The target is a TonB C-terminal domain-containing protein from Alphaproteobacteria: MKRITLLCAALTLAGCIARGDPAASVAMACPVPVEASILPQPEYPRTEAREGYEDSCLVRFDVDRSGAPVNLDTRCTYKAFAESAEVAMKTARFDKRLARKLPAGAQCASYPISYELTG

The starting design is a minibinder of 67 residues: QDLEGSSPITVVVFLPDGSSYNFVFPRGRLDEAGAEAAIRSRPLSPETRERVRALLRRLIERRRRAA

Predicted complex (target, then binder):
């Protein structure tokens, strides 16, 4: 899927590179999905399951030097699913090398969790 | 750099009998082949297998439209 509109409006340099923020010229696109070394084990909230709710969540976070997820920012439609996802993420572990590879404090790691009913 | 999808995703599936399963799709393997592999990896009854298959196909299509 093409999402990048490349417009050459620059007067000074060849190439269609936006130049207004030098830090942005080398930034990776955040968030990036990361693999778990210890998987999160989310549980379906019982009330929401009984009432027929589903959700798609994205957890953004930083990875500390022990491989633990910190500074979680969880985006779901419903609070109960966000709580389930955060509880699960707190026991998950990730590759320790991510602490050096990802920009610190940018919540650049992500983990998608979908809650689905068979119906 | 590679164009390969590398996103793991956890799908939490809840069944009418109150049971639940977590399926994990590494490397963006939430596609038809990955769904069949995930279903095969668990001792599911034929009825549960068909329910989960239908659900995962629906999820795959939803994600394709969102991409």
């Amino acid at each position: 899927m093409k999402r990048i509109t490349l417009l050459c409006a620059a007067l000074t340099l060849a190439g269609c590179i936006a130049r207004g923020d030098p830090a942005a010229s080398v930034a990776m696109a955040c968030p990036v999905p990361v693999e778990a070394s210890i998987l999160p084990q989310p549980e379906y909230p019982r009330t929401e399951a009984r009432e027929g709710y589903e959700d798609s969540c994205l957890v953004r976070f930083d990875v500390d030097r022990s491989g633990a997820p910190v500074n979680l920012d969880t985006r779901c439609t419903y609070k109960a699913f966000a709580e389930s996802a955060e509880v699960a993420m707190k026991t998950a572990r990730f590759d320790k090398r991510l602490a050096r590879k990802l920009p610190a404090g940018a919540q650049c790691a992500s983990y998608p969790i979908s809650y689905e009913l068979t119906g | 750099q590679d164009l390969e999808g590398s996103s793991p995703i956890t799908v939490v599936v809840f069944l009418p009998d109150g049971s639940s399963y977590n399926f994990v799709f590494p490397r963006g393997r939430l596609d038809e082949a990955g769904a069949e592999a995930a279903i095969r990896s668990r001792p599911l009854s034929p009825e549960t297998r068909e329910r989960v298959r239908a659900l995962l196909r629906r999820l795959i299509e939803r994600r394709r439209r969102a991409a």

The site centers on the target strand from Y111 to L117, with nearby loop residues such as P42, Y44 and T118. The binder's first strand lies alongside it, making backbone hydrogen bonds through T10, V12 and F14. Its second strand meets the target loop around Q41, and its second helix covers target E116 to T118.

All structures and outcomes here are computed predictions, and none comes from an experiment. Each candidate is made from, and compared with, the best design so far, called the reference. Changes are always to the binder.

What happens with L55->F, in the second helix? Predicted affinity is much lower. Leucine rests against target E116, L117 and T118, whereas phenylalanine loses L117, and binder R58 loses its hydrogen bond to that residue's backbone. The rigid ring may keep the helix from settling against the target strand.

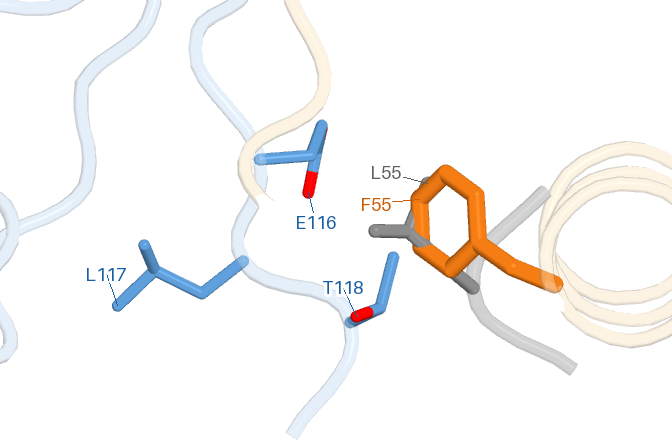
L55->F beside target E116, L117 and T118, with the old side chain in gray, the new one in orange and target residues in blue. Only one of the repeated predictions is pictured each time, with dashes for its possible hydrogen bonds; only those that persist from model to model count as bonds in the text.

How does V13->Q in the first strand fare together with L59->A in the second helix? The candidate ranks far worse. V13 only grazes the target and L59 leans on target E116, but after the changes the binder cannot be placed reliably. Removing two hydrophobic side chains might destabilize its fold, though neither change can be singled out.

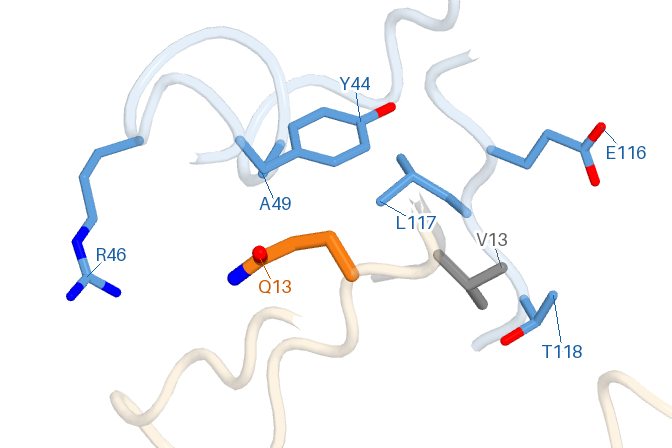
V13->Q, with target Y44, R46, A49 and E116 to T118.

And V13->I alone? This is a poorer predicted binder. Like valine, isoleucine only brushes target E116 and T118, and it adds a faint touch on Y44. These contacts do not explain the decline.

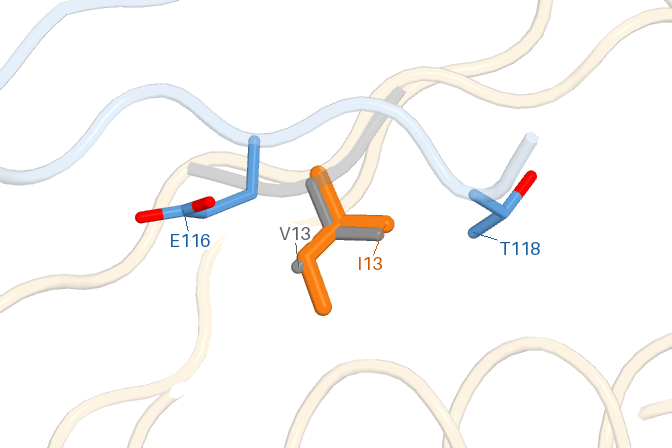
V13->I near target E116 and T118.

What follows from S7->T, in the loop before the first strand, plus R58->K in the second helix? The ranking is about unchanged. Position 7 trades target P33 for V34 and a hydrogen bond to the S110 backbone. Lysine keeps neither arginine's salt bridge to target E54 nor its bond to the L117 backbone. Gains and losses may cancel, and neither change is kept.

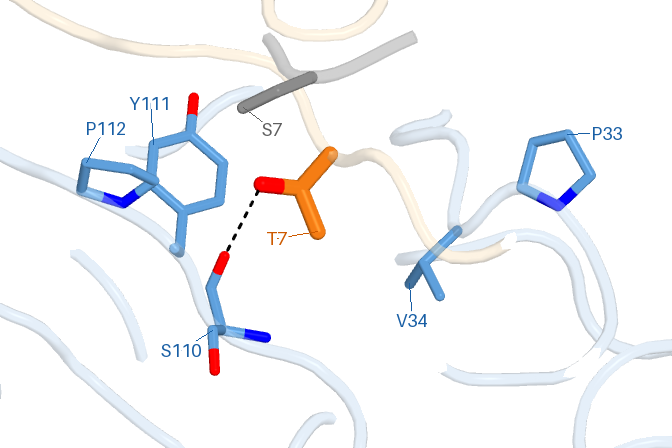
S7->T among target P33, V34 and S110 to P112.

Where do F14->I in the first strand and R62->N in the second helix leave the design? It ranks worse. Isoleucine preserves the strand pairing but gives up target R46, while the short, neutral asparagine cannot replace the salt bridge to target E116. Hydrogen bonds from binder N22 to target Q41 and from binder R58 to target L117 also go. Either change could be responsible.

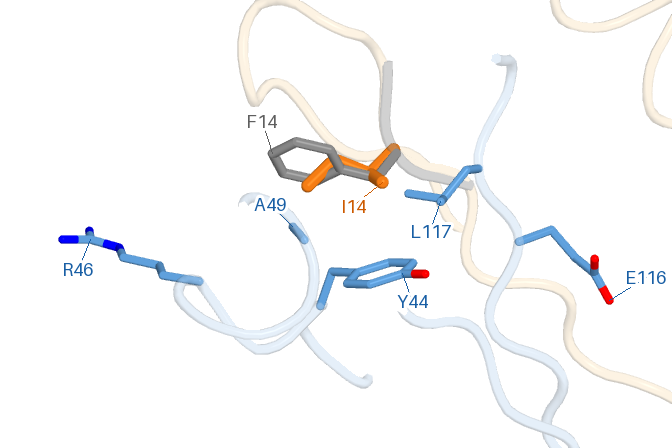
F14->I with target Y44, R46, A49, E116 and L117.

What about F14->S by itself? It is predicted to be harmless but no improvement, so the reference stands. Serine loses the ring's contacts with target R46, A49 and L117, yet retains Y44 and the backbone bonds to E116 and T118. This suggests that the backbone matters more here than the aromatic ring.

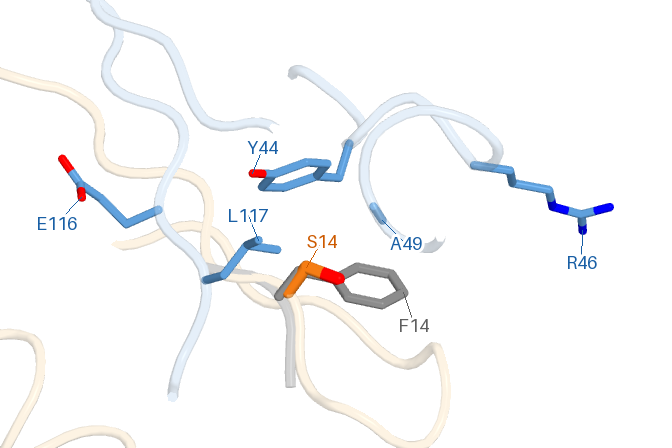
F14->S with target Y44, R46, A49, E116 and L117.

How does the design respond to V11->L in the first strand and P16->K in the following loop? Predicted affinity is far lower. Leucine sits more closely against target S114 and E116 than valine does, lysine is as marginal to target T118 as proline, and binder L55 loses target L117. Losing proline's restraint on the loop is one possible cause, but the changes are not separated.

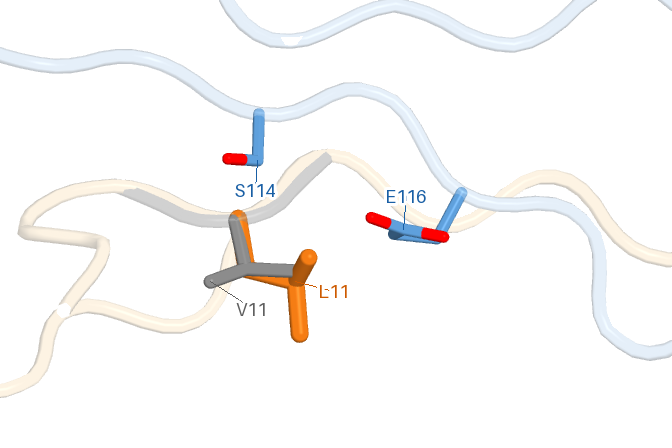
V11->L next to target S114 and E116.

What do T10->W and V13->K do to the first strand? They make a much poorer predicted binder, in a different pose. T10 contacts target P42, hydrogen-bonds to Y111 and pairs with the backbone of P112 and S114. Tryptophan keeps none of this, and lysine merely skims target T118. The large indole may not fit where the strands meet, although the lysine could also contribute.

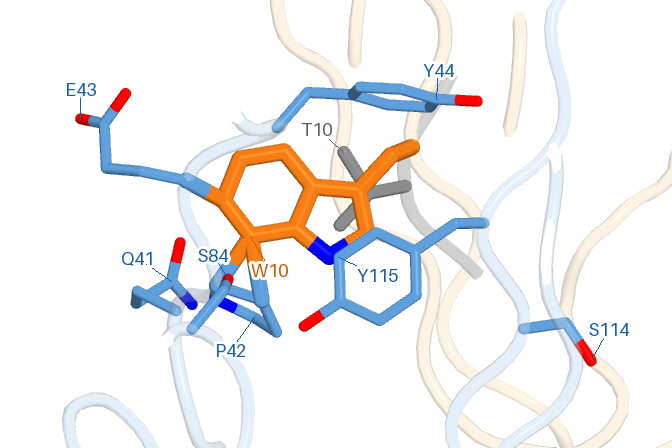
T10->W, with the old binder laid onto the new pose, near target Q41 to Y44, S114 and Y115.

How do N22->W in the second strand and R27->I in the loop beyond it compare with the reference? Together they rank far worse. Tryptophan lies against target L39 and Q41 but gives up asparagine's hydrogen bonds to Q41 and the P42 backbone. Position 27 loses its glancing contact with target E35. Hydrophobic bulk seems a poor substitute for polar groups at one or both positions.

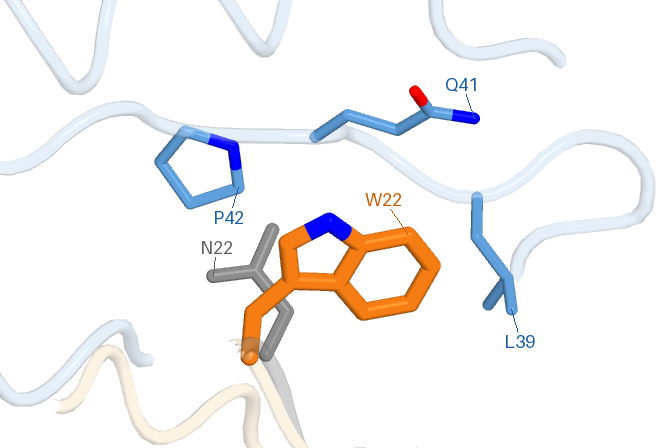
N22->W beside target L39, Q41 and P42.

What is the effect of F14->A? Predicted affinity is higher, and this candidate becomes the reference. Alanine sheds the ring's contacts with target R46, A49 and L117 while keeping Y44 and the strand pairing. Binder R51 gains a hydrogen bond to the backbone of target G119, as binder R58 loses its bond to target L117. Serine makes the same direct contacts without a gain, so a plain methyl group may suit target Y44 better than a hydroxyl does.

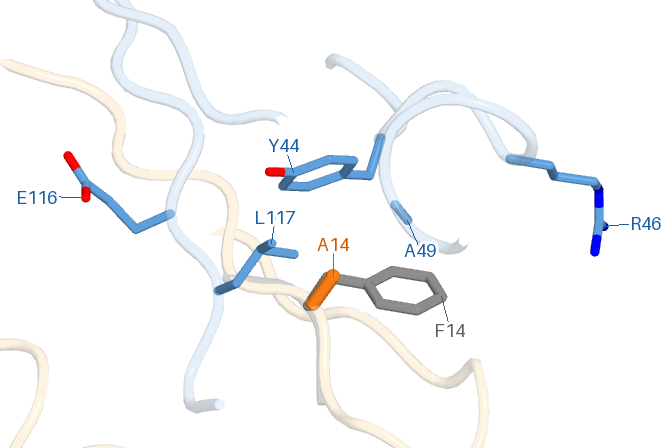
F14->A with target Y44, R46, A49, E116 and L117.

What comes of I9->V and V12->A, both in the first strand? The pair is predicted to be helpful and is carried forward. Position 9, already against target P112, adds a backbone bond to it and a contact with Y111. Position 12 lets go of target P42 and Y44 but keeps Y115 and its backbone bonds to S114 and E116. Smaller side chains may let the strands fit more closely, though the credit cannot be divided.

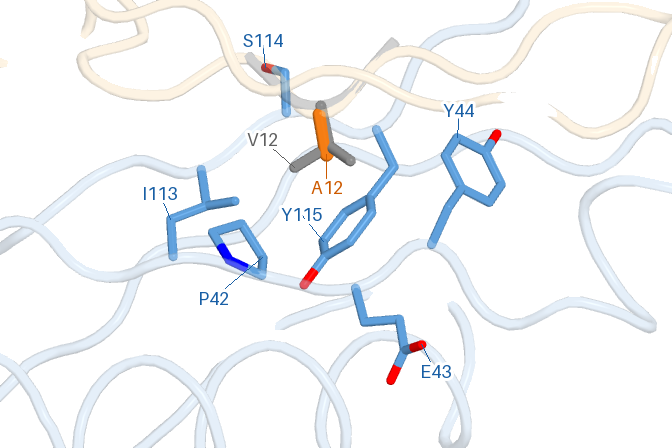
V12->A with target P42 to Y44 and I113 to Y115.

How does the loop change P16->N turn out? It ranks far worse. Proline hardly reaches the target, whereas asparagine hydrogen-bonds to the backbone of target G119. At the strand's other end, binder P8 gains contacts, but V9 loses target Y111 and its backbone bond to P112. As with P16->K, the loss of proline's rigidity may be what matters.

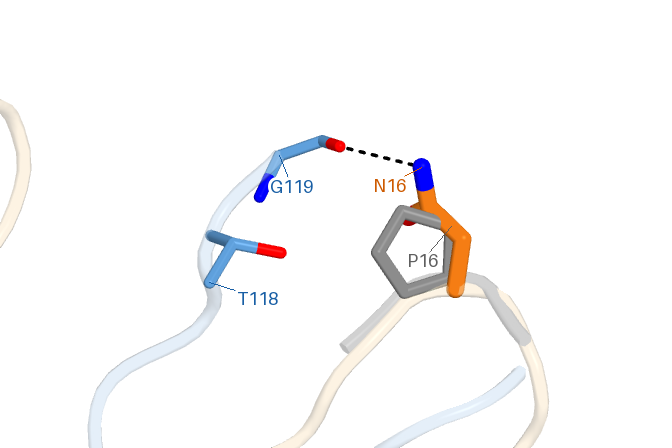
P16->N near target T118 and G119.

What if T10->A in the first strand is combined with L55->A in the second helix? The result is a better predicted binder and the new reference. A10 gives up threonine's contact and hydrogen bond with target Y111 but retains P42 and the strand pairing. A55 releases target E116 and L117, keeping T118. Binder S7 and P8 now settle on target P33, E35 and Y111, although binder V9 and N22 lose hydrogen bonds. Reduced bulk may again ease the fit, through either change or both.

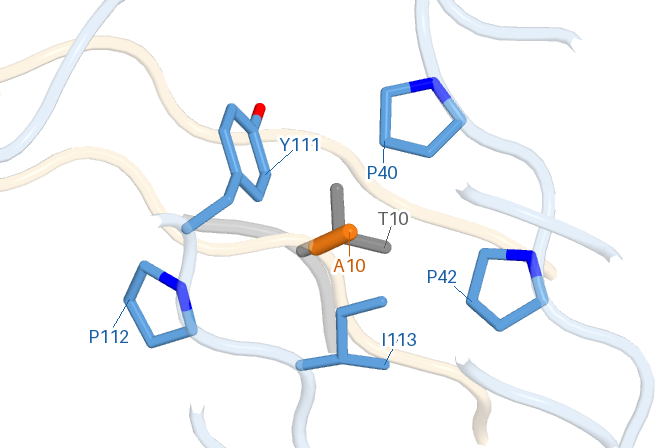
T10->A with target P40, P42 and Y111 to I113.

How do P8->L in the loop and A10->V in the first strand affect the design? Predicted affinity stays about level, and the reference is retained. The pose shifts: L8 leaves target E35 and takes over the backbone bonds to P112 and S114, while V10 moves on to pair with target S114 and E116. The strand has in effect slid by two residues, which keeps the same face of it toward the target.

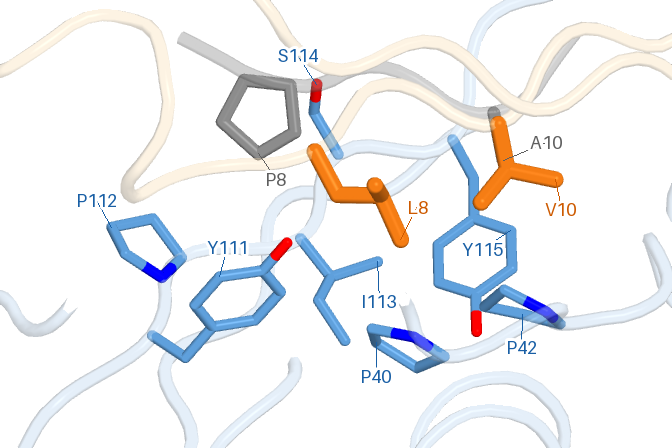
P8->L and A10->V, with the old binder laid onto the new pose, beside target P40, P42 and Y111 to Y115.

What happens when P16->N comes with A55->V? The combination is predicted to be harmful. Asparagine again bonds to the backbone of target G119, and valine adds target E116 to alanine's contact with T118. Meanwhile binder S7 and P8 lose target P33 and E35, respectively. Since P16->N alone harms an earlier reference, the decline cannot be pinned on valine.

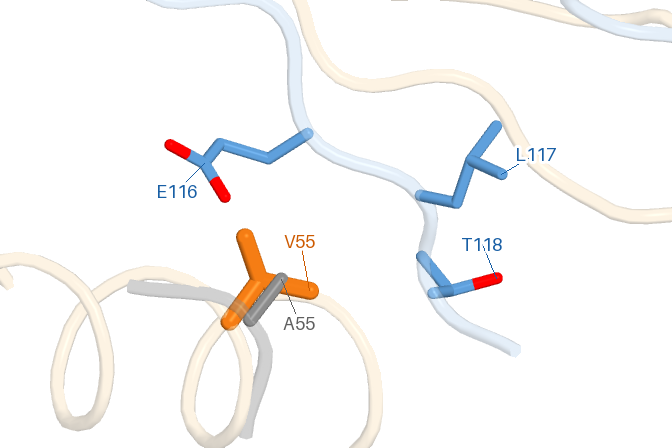
A55->V beside target E116, L117 and T118.

Where does a candidate with A10->Y and A14->W rank? Far worse than the reference. Tyrosine spreads over target P40, P42, Y111 and I113, and tryptophan touches target A49 instead of Y44, but both positions lose their backbone hydrogen bonds. The rings probably wedge the strands apart.

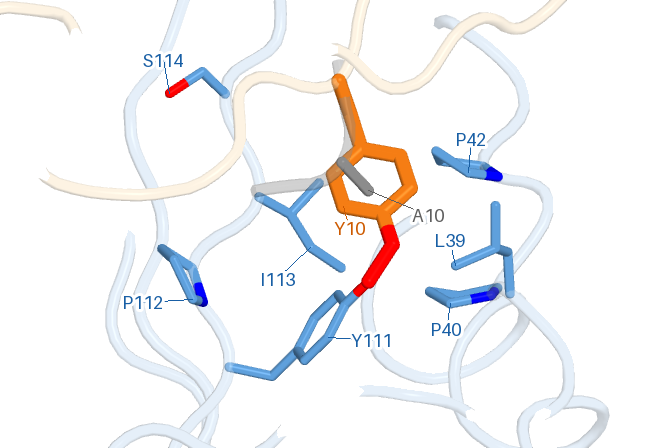
A10->Y among target L39, P40, P42 and Y111 to S114.

And A10->L on its own? Predicted affinity is much lower. The pose shifts so that position 10 pairs with target S114 and E116 instead of P112 and S114, and binder V9 loses target P112. Leucine appears too large for alanine's spot. A similar slide is tolerated with P8->L and A10->V, so sliding alone does not explain the drop.

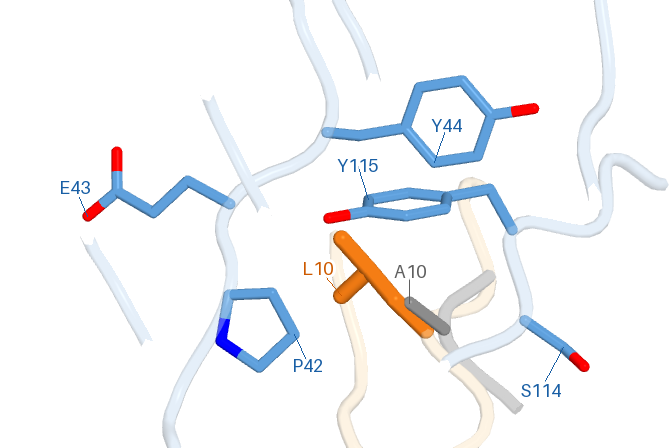
A10->L, with the old binder laid onto the new pose, near target P42 to Y44, S114 and Y115.

What does P8->V do in the loop? It ranks about the same and is not adopted. Proline touches target E35 and Y111. In a different pose, valine nestles among target L39, P40, P42, Y111 and I113 and pairs with the backbone of P112 and S114. Unlike proline, valine has a backbone NH to donate, which may permit this alternative pairing.

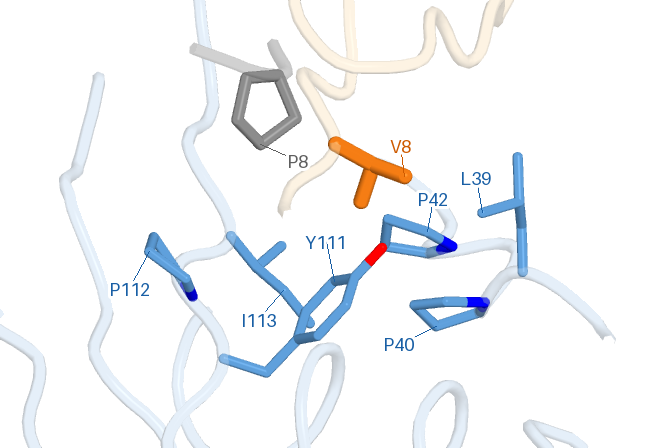
P8->V, with the old binder laid onto the new pose, among target L39, P40, P42 and Y111 to I113.

The best design overall carries I9->V, T10->A, V12->A, F14->A and L55->A, and ranks far better than the start, with a confidently predicted interface: QDLEGSSPVAVAVALPDGSSYNFVFPRGRLDEAGAEAAIRSRPLSPETRERVRAALRRLIERRRRAA

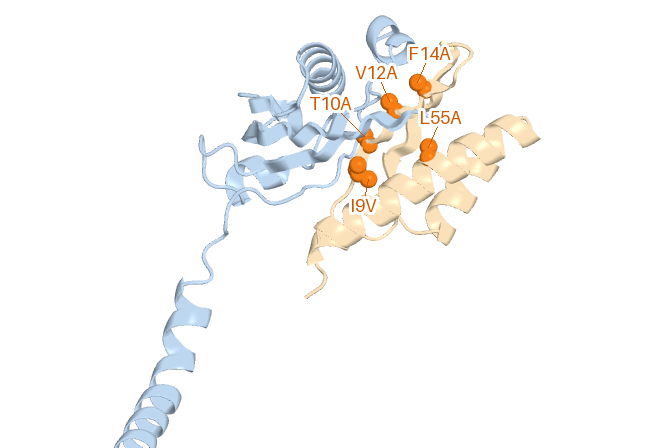
The whole final complex, with the target in pale blue, the binder in pale orange and side chains that differ from the start as orange spheres.

For this target, the predictions favor a binder strand whose backbone pairs with target P112, S114, E116 and T118. Binder positions 10, 12 and 14 carry that pairing, and the best design has alanine at each, facing target P42, Y115 and Y44. Only at 14 is alanine's benefit isolated. Valines occupy 9, 11 and 13, proline is favored at 16, and a small residue at 55 is compatible with the fit against target T118.

Around this core, the best design has polar side chains: binder N22 bonds to the backbone of target P42, binder R58 to that of target L117, and binder R27 and R62 form salt bridges with target E35 and E116, respectively. None of these is tested alone, and R58 can be replaced without net cost alongside S7->T. The predictions argue against large side chains at 10, phenylalanine at 55, and replacing V13 or P16. Above all, they disfavor extra side-chain contact that comes at the expense of backbone pairing.